Mutating an antibody Fv against a DUF4314 domain-containing protein

The surface this antibody Fv covers on its target, a DUF4314 domain-containing protein from Actinomycetota, consists of several strands, their neighbouring loops and a short stretch of helix. A phenylalanine and a valine lie among mostly polar and charged residues. All structures and binding effects described here are computed predictions, and none is an experimental measurement.

Target sequence: MDAQGARLLAARIRAGVSIGMRIELVGDAGEDTGLCAGDRGVVDQIDDRGHVVVNWDRGFVHEIDPERTPFRPLAA

Starting Fv: VH: QVQLVQSGAEVKKPGASVKVSCKAFGYTFTNYAIHWVRQAPGQGLEWVGWILPSSGATRYAQKFQGRVTMTRDTSISTAYMELSRLRSDDTAVYYCARAWSFTGLQQLDYWGQGTMVTVSS VL: DIQMTQSPSSVSASVGDRVTIACQASQSIRNWLNWYQQRPGKAPQLLIYKAKKLQSGVPSRFSGSGSGTDFTLTINSLQPEDFATYYCQQAWEAPLTFGGGTKLEIK

The predicted pose of the binder on its target:
């Protein structure tokens, strides 16, 4: 994906996901992340690739690819 | 090529504060978390906390909550750790270390040379 | 908090020996276990991550094994530069916690 395509994707993701939003993983985020369905966190930022960087309740920051890892917003 | 360079040794009296710097070279500073880990003389390693340079988000070990502040200046690729109300048992070498990826819980693949902080009455 | 217990706390060995160091977590950390080497007067250096993966530039005489709560670092055919202190570290959750260390001394 070229830089312009990445910026457009990131802008679309930012329209649907806000910094400070509380989320819960619906599916596993891959073996290399240690994140599983049910993990909860607060969105810290959305990077230029459209990945969602989350401050997870388990105490670390890790990004997810919203196109590959399903999640849902949580009520405040 | 990746290198973390820390500020020099400090000698402090109880009750003072210390601010240690950690300047990053050879990689994109905002893409990796910086952890702080300390080691008292002859002792093991103790995690102090992390900072995410891109957003400034932090997390501290509970024993340091209220006494430690981690900050960064992205324009000079530098992270800082300030520890206040120093006690003699804060005497230690303080290391900064980079997490391998954007996340803060992977492995700490590059470490600074350490900064000795001595707190003596 | 996850407590990490290392054993032995020290071991004396000779160049050429095989040494095994154990690390136990107080709860499952799956494979989120790292090993570090610290030579006297130096910063720690990453040896192994995710229990079994060798960091770039680390000699193949180092290997890691285990999952869940029980992990092992093995050094085959000790070399003079291997006399150091070794730490395990869990990366499953904050606060990050380290084992108490294993000092490997020359016999």
């Amino acid at each position: 994906m070229d830089a312009q395509g990445a910026r457009l994707l990131a802008a679309r993701i930012r329209a649907g996901v806000s910094i400070g939003m509380r989320i819960e993983l619906v599916g596993d985020a891959g073996e290399d992340t240690g994140l599983c369905a049910g993990d909860r966190g607060v969105v810290d930022q959305i990077d230029d690739r459209g990945h969602v960087v989350v401050n997870w309740d388990r105490g670390f920051v890790h990004e997810i690819d919203p196109e590959r890892t399903p999640f849902r917003p949580l009520a405040a | 090529q990746v290198q973390l360079v820390q500020s020099g040794a400090e000698v402090k009296k109880p009750g003072a504060s210390v601010k240690v710097s950690c300047k990053a070279f050879g990689y994109t500073f905002t893409n990796y978390a910086i952890h702080w880990v300390r080691q008292a003389p002859g002792q093991g390693l103790e995690w102090v906390g992390w900072i995410l340079p891109s957003s400034g988000a932090t997390r501290y070990a509970q024993k340091f909550q209220g006494r430690v502040t981690m900050t960064r200046d992205t324009s000079i690729s530098t992270a800082y750790m300030e520890l206040s109300r120093l006690r003699s048992d804060d005497t230690a070498v303080y290391y900064c270390a980079r997490a391998w990826s954007f996340t803060g819980l992977q492995q700490l693949d590059y470490w600074g040379q350490g900064t000795m902080v001595t707190v003596s009455s | 908090d996850i407590q990490m217990t290392q054993s032995p706390s020290s071991v004396s060995a000779s160049v050429g020996d095989r040494v095994t160091i154990a690390c136990q977590a107080s709860q499952s950390i799956r494979n989120w276990l790292n090993w570090y080497q610290q030579r006297p007067g130096k910063a720690p250096q990453l040896l192994i991550y995710k229990a079994k993966k060798l960091q770039s530039g680390v000699p193949s005489r180092f290997s890691g094994s285990g999952s869940g709560t029980d992990f092992t670092l093995t050094i085959n055919s000790l070399q003079p530069e291997d006399f150091a202190t070794y730490y395990c570290q869990q990366a499953w959750e904050a606060p990050l916690t380290f084992g108490g260390g294993t000092k490997l001394e020359i016999k």

Residues are numbered sequentially along each chain, not by an antibody scheme. Each candidate is made from, and compared with, the best design so far, called the parent.

The first candidate carries heavy-chain F102L in CDR-H3, where the phenylalanine rests against target Glu63. As I read the prediction, F102L is a non-event for binding. Leucine rests on the same residue, which suggests that this contact does not need an aromatic ring. The parent is unchanged.

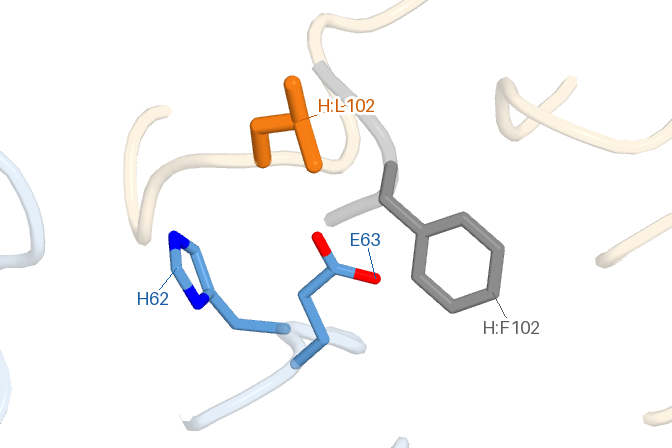
Heavy-chain F102L near target His62 and Glu63, with the old binder laid onto the new pose, the old side chain gray, the new one orange and target residues blue. In every panel, a dashed line is a polar contact in that particular model; the text follows the consensus of the predictions, so the two can differ.

Heavy-chain T103L and L105V come with light-chain A94Y. In the parent, heavy-chain Thr103 grazes target His62 and Leu105 lies on target Phe60, while light-chain Ala94 sits against target Gly59 and shares a backbone hydrogen bond with target Arg58. At a quick pass, the trio seems to hurt predicted binding badly. No reliable pose emerges. Tyrosine may be too bulky for the close approach that alanine allows, but the mutations cannot be judged separately.

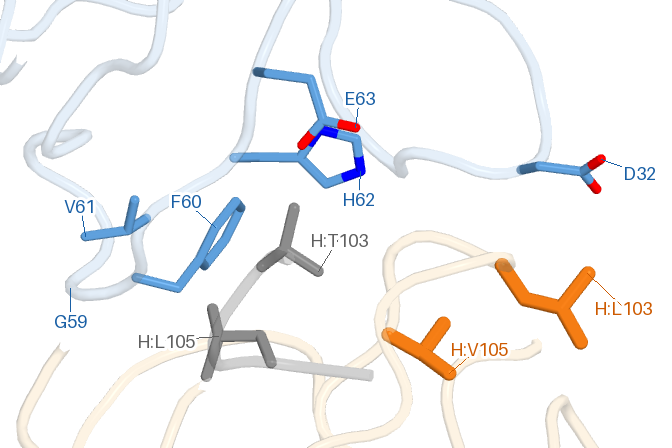
Heavy-chain T103L and L105V, laid onto the parent's pose, with target Asp32 and Gly59 through Glu63.

Heavy-chain R59K replaces a CDR-H2 arginine that hydrogen-bonds to target Asn55 and the Trp56 backbone and leans on target Gly59. The modelled hold on the target is far looser, and the Fv's placement becomes uncertain. Lysine keeps the charge, so what matters is probably arginine's flat guanidinium group, which can donate hydrogen bonds to separate partners along its edges.

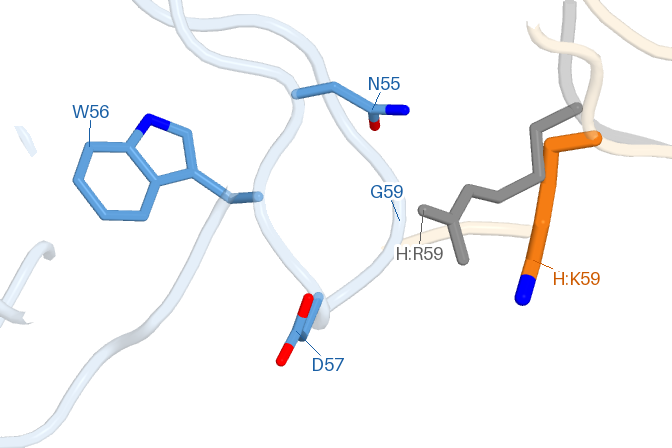
Heavy-chain R59K with target Asn55, Trp56, Asp57 and Gly59.

The next candidate pairs heavy-chain A57K with F102L. The alanine only brushes target Asp44, and the phenylalanine meets target Glu63. The predicted outcome is a loss of binding, with no dependable pose to inspect. Since F102L alone is neutral, suspicion falls on the lysine, which may sit poorly near the positive heavy-chain Arg59 despite the target's nearby aspartate.

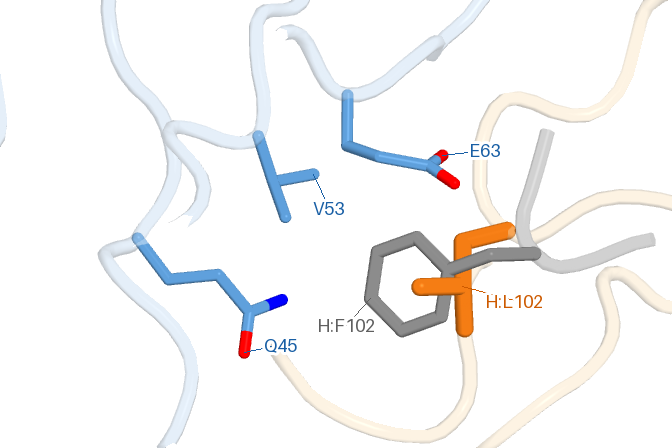
Heavy-chain F102L, laid onto the parent's pose, with target Gln45, Val53 and Glu63.

Heavy-chain Q106R changes a CDR-H3 glutamine that has no lasting contact with the target. The way I see it, Q106R is a gain for predicted binding. The arginine hydrogen-bonds to the backbone of target Thr33 and lies against target Phe60. Its longer reach apparently outweighs both the like charge of nearby target Arg58 and the loss of a salt bridge between light-chain Lys50 and target Asp32. This candidate becomes the parent.

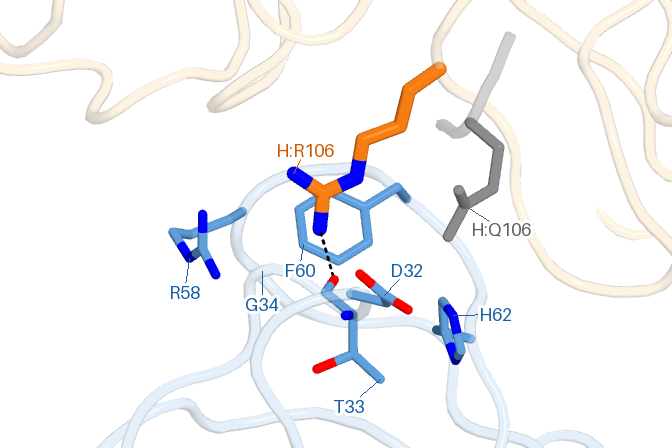
Heavy-chain Q106R with target Asp32, Thr33, Arg58 and Phe60.

Heavy-chain L52N and L105F are tried with light-chain W92F. Heavy-chain Leu52 covers target Val61, and Leu105 has no steady contact in this parent. Light-chain Trp92 spans target Gly34, Cys36 and Arg58, with its backbone hydrogen-bonded to that arginine. In the model, the set seems to hurt binding greatly. Heavy-chain Asn52 bonds to target Asp44 and Phe105 reaches target Val61, while light-chain Phe92 retains only the Arg58 contacts. The heavy-chain Gly104 backbone bonds to target His62, and the light-chain Lys50 salt bridge returns. These additions evidently do not compensate, perhaps because the lost nonpolar packing is worth more.

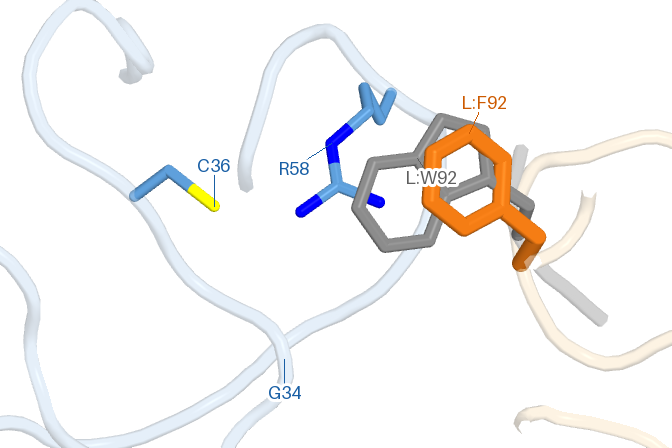
Light-chain W92F with target Gly34, Cys36 and Arg58.

Another candidate combines heavy-chain W50L and L52V with light-chain A94H. The tryptophan lies across target Asn55, Gly59 and Val61 and hydrogen-bonds to the Gly59 backbone. The leucine also touches Val61, and the alanine hugs target Arg58 and Gly59. The computed effect is a much looser hold, without a trustworthy pose. Smaller heavy-chain residues could uncover the target's valine, and histidine could crowd its glycine.

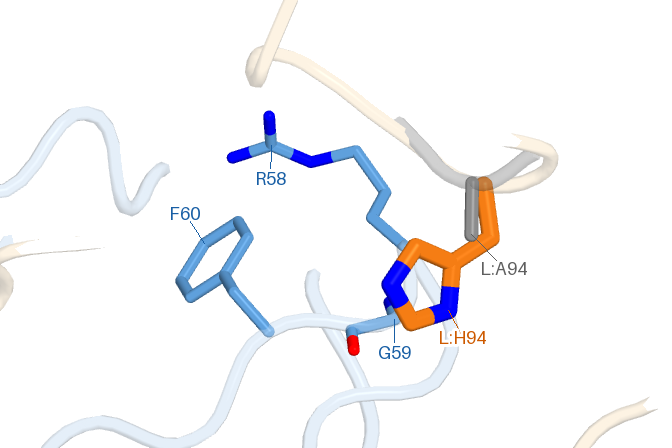
Light-chain A94H with target Arg58, Gly59 and Phe60.

Heavy-chain W50N and G104L accompany light-chain W92D. They replace, respectively, the tryptophan over target Gly59 and Val61, a glycine that skims target Val61 and His62, and the tryptophan over target Gly34, Cys36 and Arg58. The outcome is a large predicted loss of binding. The model settles on no clear arrangement, though trading broad aromatic surfaces for small polar groups is a plausible cause.

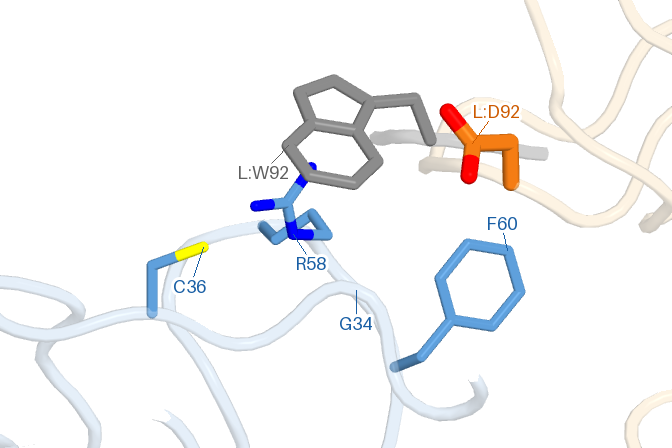
Light-chain W92D with target Gly34, Cys36, Arg58 and Phe60.

Heavy-chain L52W and light-chain E93Y alter the leucine on target Val61 and a glutamate alongside target Arg58. To my eye, the pair is a loss for modelled binding. The tryptophan touches target Val53 and Val61 and hydrogen-bonds to Asp44, the tyrosine stays on Arg58, and heavy-chain Phe102 regains contact with target Glu63. The contacts do not explain the decline.

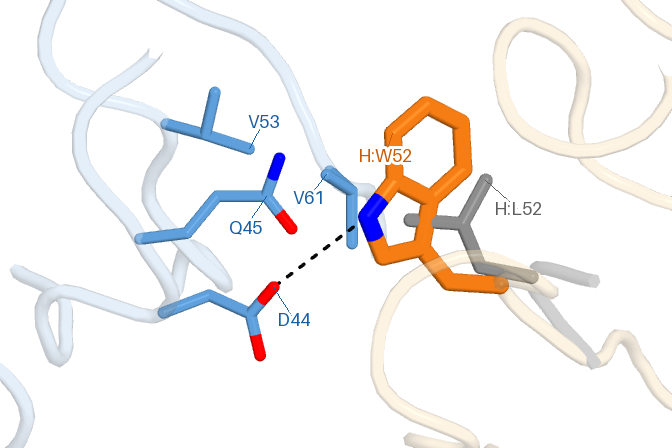
Heavy-chain L52W with target Asp44, Gln45, Val53 and Val61.

Heavy-chain S55N and T103D change a serine hydrogen-bonded to target Asp44 and a threonine at the fringe of target His62 and Glu63. On a quick look, they seem to hurt predicted binding. Asparagine keeps the bond, and aspartate makes only glancing contact with His62. An added negative charge may be unwelcome near target Asp32 and Glu63, although neither mutation is tested alone.

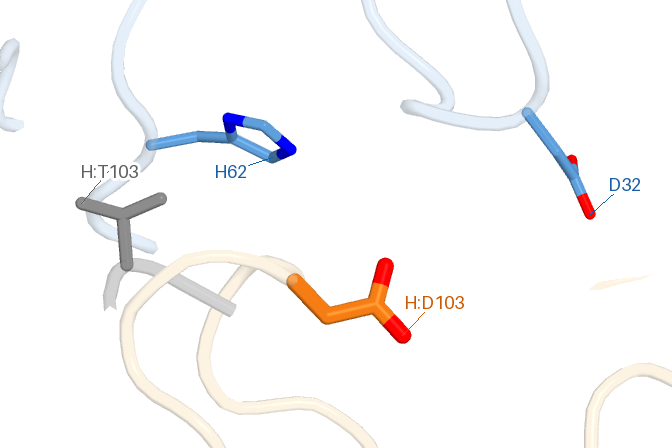
Heavy-chain T103D with target Asp32 and His62, the old binder laid onto the new pose.

Heavy-chain A57L is paired with light-chain L96F. The alanine hardly reaches target Asp44, and the CDR-L3 leucine makes no consistent contact. The predicted hold on the target is tighter. Heavy-chain Leu57 now rests on target Asn55, and light-chain Phe96 meets target Gly59 and Phe60. Either larger side chain, or both, may be filling unused space. Both are carried forward.

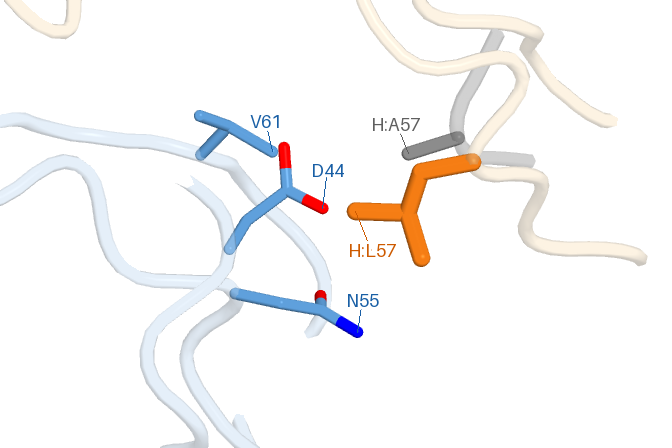
Heavy-chain A57L with target Asp44, Asn55 and Val61.

Light-chain W92S and E93I replace the tryptophan on target Gly34 and Arg58 and the glutamate beside that arginine. The computed outcome is a loss of binding. Isoleucine stays against Arg58, but serine scarcely touches the target and loses the backbone hydrogen bond. Light-chain Arg30 engages target Gly34 and approaches the like charge of Arg58, while heavy-chain Arg106 is no longer close to that charge. The missing tryptophan ring is the likeliest explanation.

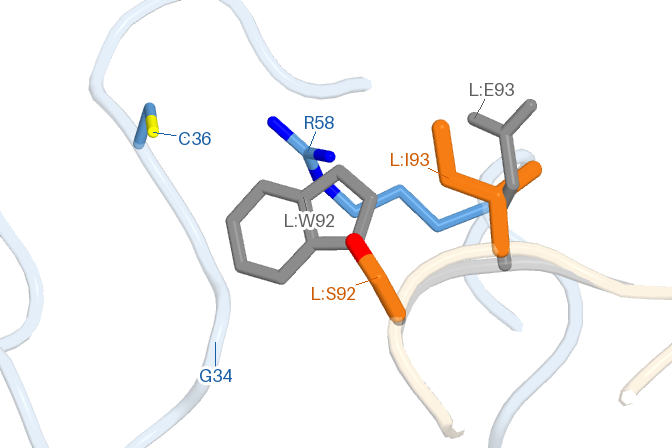
Light-chain W92S and E93I with target Gly34, Cys36 and Arg58.

Heavy-chain N31S and A33I in CDR-H1 join L105D in CDR-H3. None of the old residues touches the target steadily. As I see the prediction, the combination is a gain for binding. Heavy-chain Ile33 reaches target Val61, while Ser31 and Asp105 still lack stable contacts. Extra hydrophobic cover on the valine is an appealing explanation, but indirect effects of the other mutations remain possible. All three enter the parent.

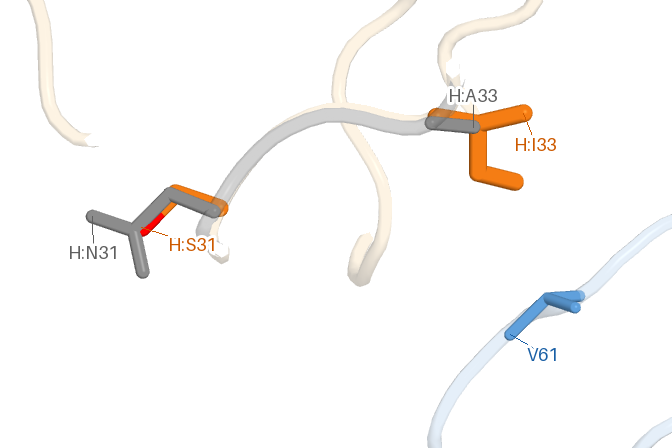
Heavy-chain A33I and N31S with target Val61.

Heavy-chain S55Y and R106H replace the serine that bonds to target Asp44 and touches Gln45, and the arginine that links target Thr33 and Phe60. In brief, they seem to hurt computed binding severely. Tyrosine lies on target Gln45 and Val53, and histidine stays on Phe60, but neither preserves its predecessor's hydrogen bond. Although heavy-chain Leu57 picks up target Val61, heavy-chain Ser54 loses its bond to target Gln45, and heavy-chain Phe102 loses its contact with target Val53 and its backbone bond to Glu63. The cost probably comes from this wider disruption of hydrogen bonding.

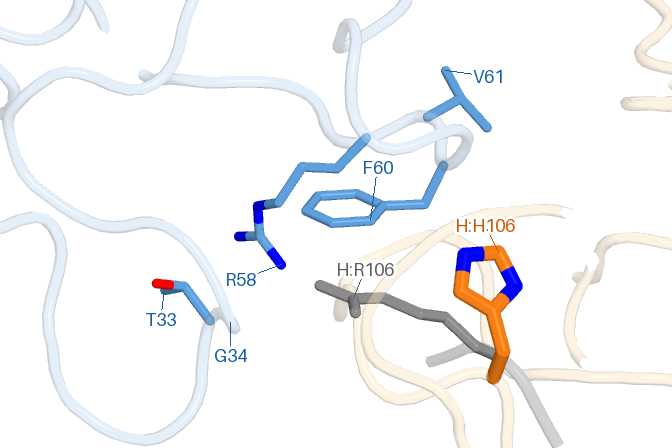
Heavy-chain R106H with target Thr33, Arg58 and Phe60.

Heavy-chain I33W and S101F come with light-chain W32V. The isoleucine sits on target Val61, the serine lightly touches target Val61 and His62, and the CDR-L1 tryptophan covers target Thr33 and Gly34. The expected effect is a looser hold. Heavy-chain Trp33 reaches target Phe60 and Val61. Heavy-chain Phe101 takes over the target Val53 contact and Glu63 backbone bond from Phe102, and CDR-H3 forms further bonds along target His62 and Glu63. However, light-chain Val32 only grazes target Gly34, and light-chain Lys50 loses a bond to the target Asp32 backbone. The light-chain losses may outweigh the heavy-chain additions.

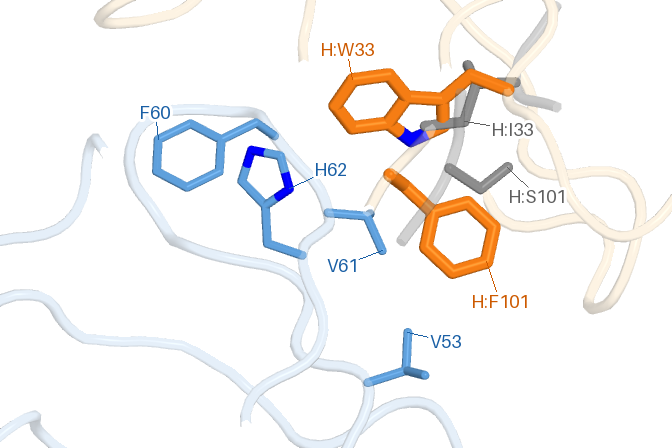
Heavy-chain S101F and I33W with target Val53, Phe60, Val61 and His62.

Heavy-chain W50M changes the tryptophan that lies along target Gly59, Phe60 and Val61 and bonds to the Gly59 backbone. The outcome of W50M is a predicted loss of binding. Methionine makes only faint contact with Gly59 and Phe60. Hydrophobicity alone seems insufficient here, since methionine has neither the broad face nor the hydrogen-bond donor of an indole ring.

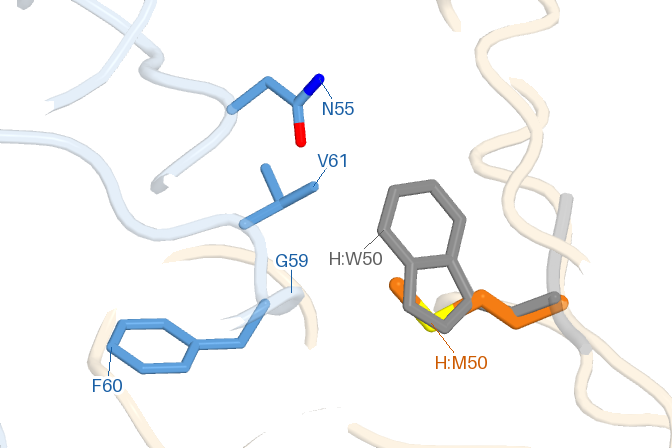
Heavy-chain W50M with target Asn55, Gly59, Phe60 and Val61.

The best design overall carries heavy-chain N31S, A33I, A57L, L105D and Q106R with light-chain L96F. It is predicted to bind far better than the starting Fv, and its interface is modelled with confidence.

Final Fv: VH: QVQLVQSGAEVKKPGASVKVSCKAFGYTFTSYIIHWVRQAPGQGLEWVGWILPSSGLTRYAQKFQGRVTMTRDTSISTAYMELSRLRSDDTAVYYCARAWSFTGDRQLDYWGQGTMVTVSS VL: DIQMTQSPSSVSASVGDRVTIACQASQSIRNWLNWYQQRPGKAPQLLIYKAKKLQSGVPSRFSGSGSGTDFTLTINSLQPEDFATYYCQQAWEAPFTFGGGTKLEIK

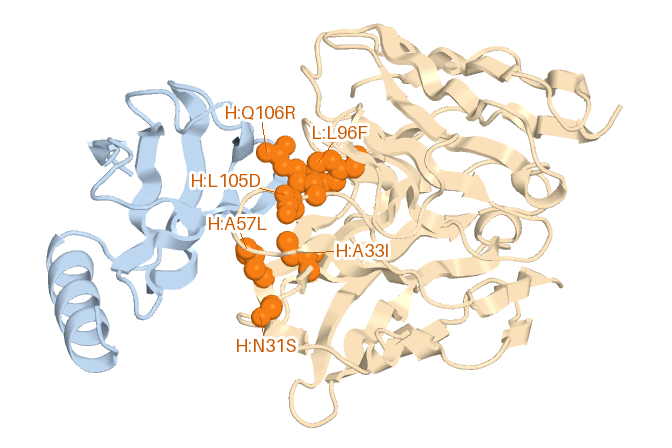
The whole final complex, with the target pale blue, the binder pale orange and side chains that differ from the start shown as orange spheres.

The predictions favor a binder that surrounds target Gly59, Phe60 and Val61 with nonpolar side chains: heavy-chain Trp50, the medium-sized Ile33 and Leu52, and light-chain Phe96. Beside this core, heavy-chain Leu57 covers target Asp44 and Asn55. Single mutations give the clearest support for tryptophan at heavy-chain position 50 and arginine at 59 and 106, each of which combines packing with a hydrogen bond to the target's backbone.

Around the rim, where the evidence comes mostly from combined mutations, the favored design keeps small polar heavy-chain Ser54 and Ser55 at target Gln45 and Asp44, and runs the CDR-H3 backbone along target His62 and Glu63. It places light-chain Trp32 and Trp92 around target Gly34, and a small light-chain Ala94 against target Arg58 and Gly59. The predictions argue against shrinking the interface tryptophans or substituting lysine at heavy-chain position 59. More tentatively, they disfavor bulk at heavy-chain 55 or light-chain 94, lysine at heavy-chain 57 and aspartate at heavy-chain 103. They favor extending residues that make little or no contact while preserving the established packing.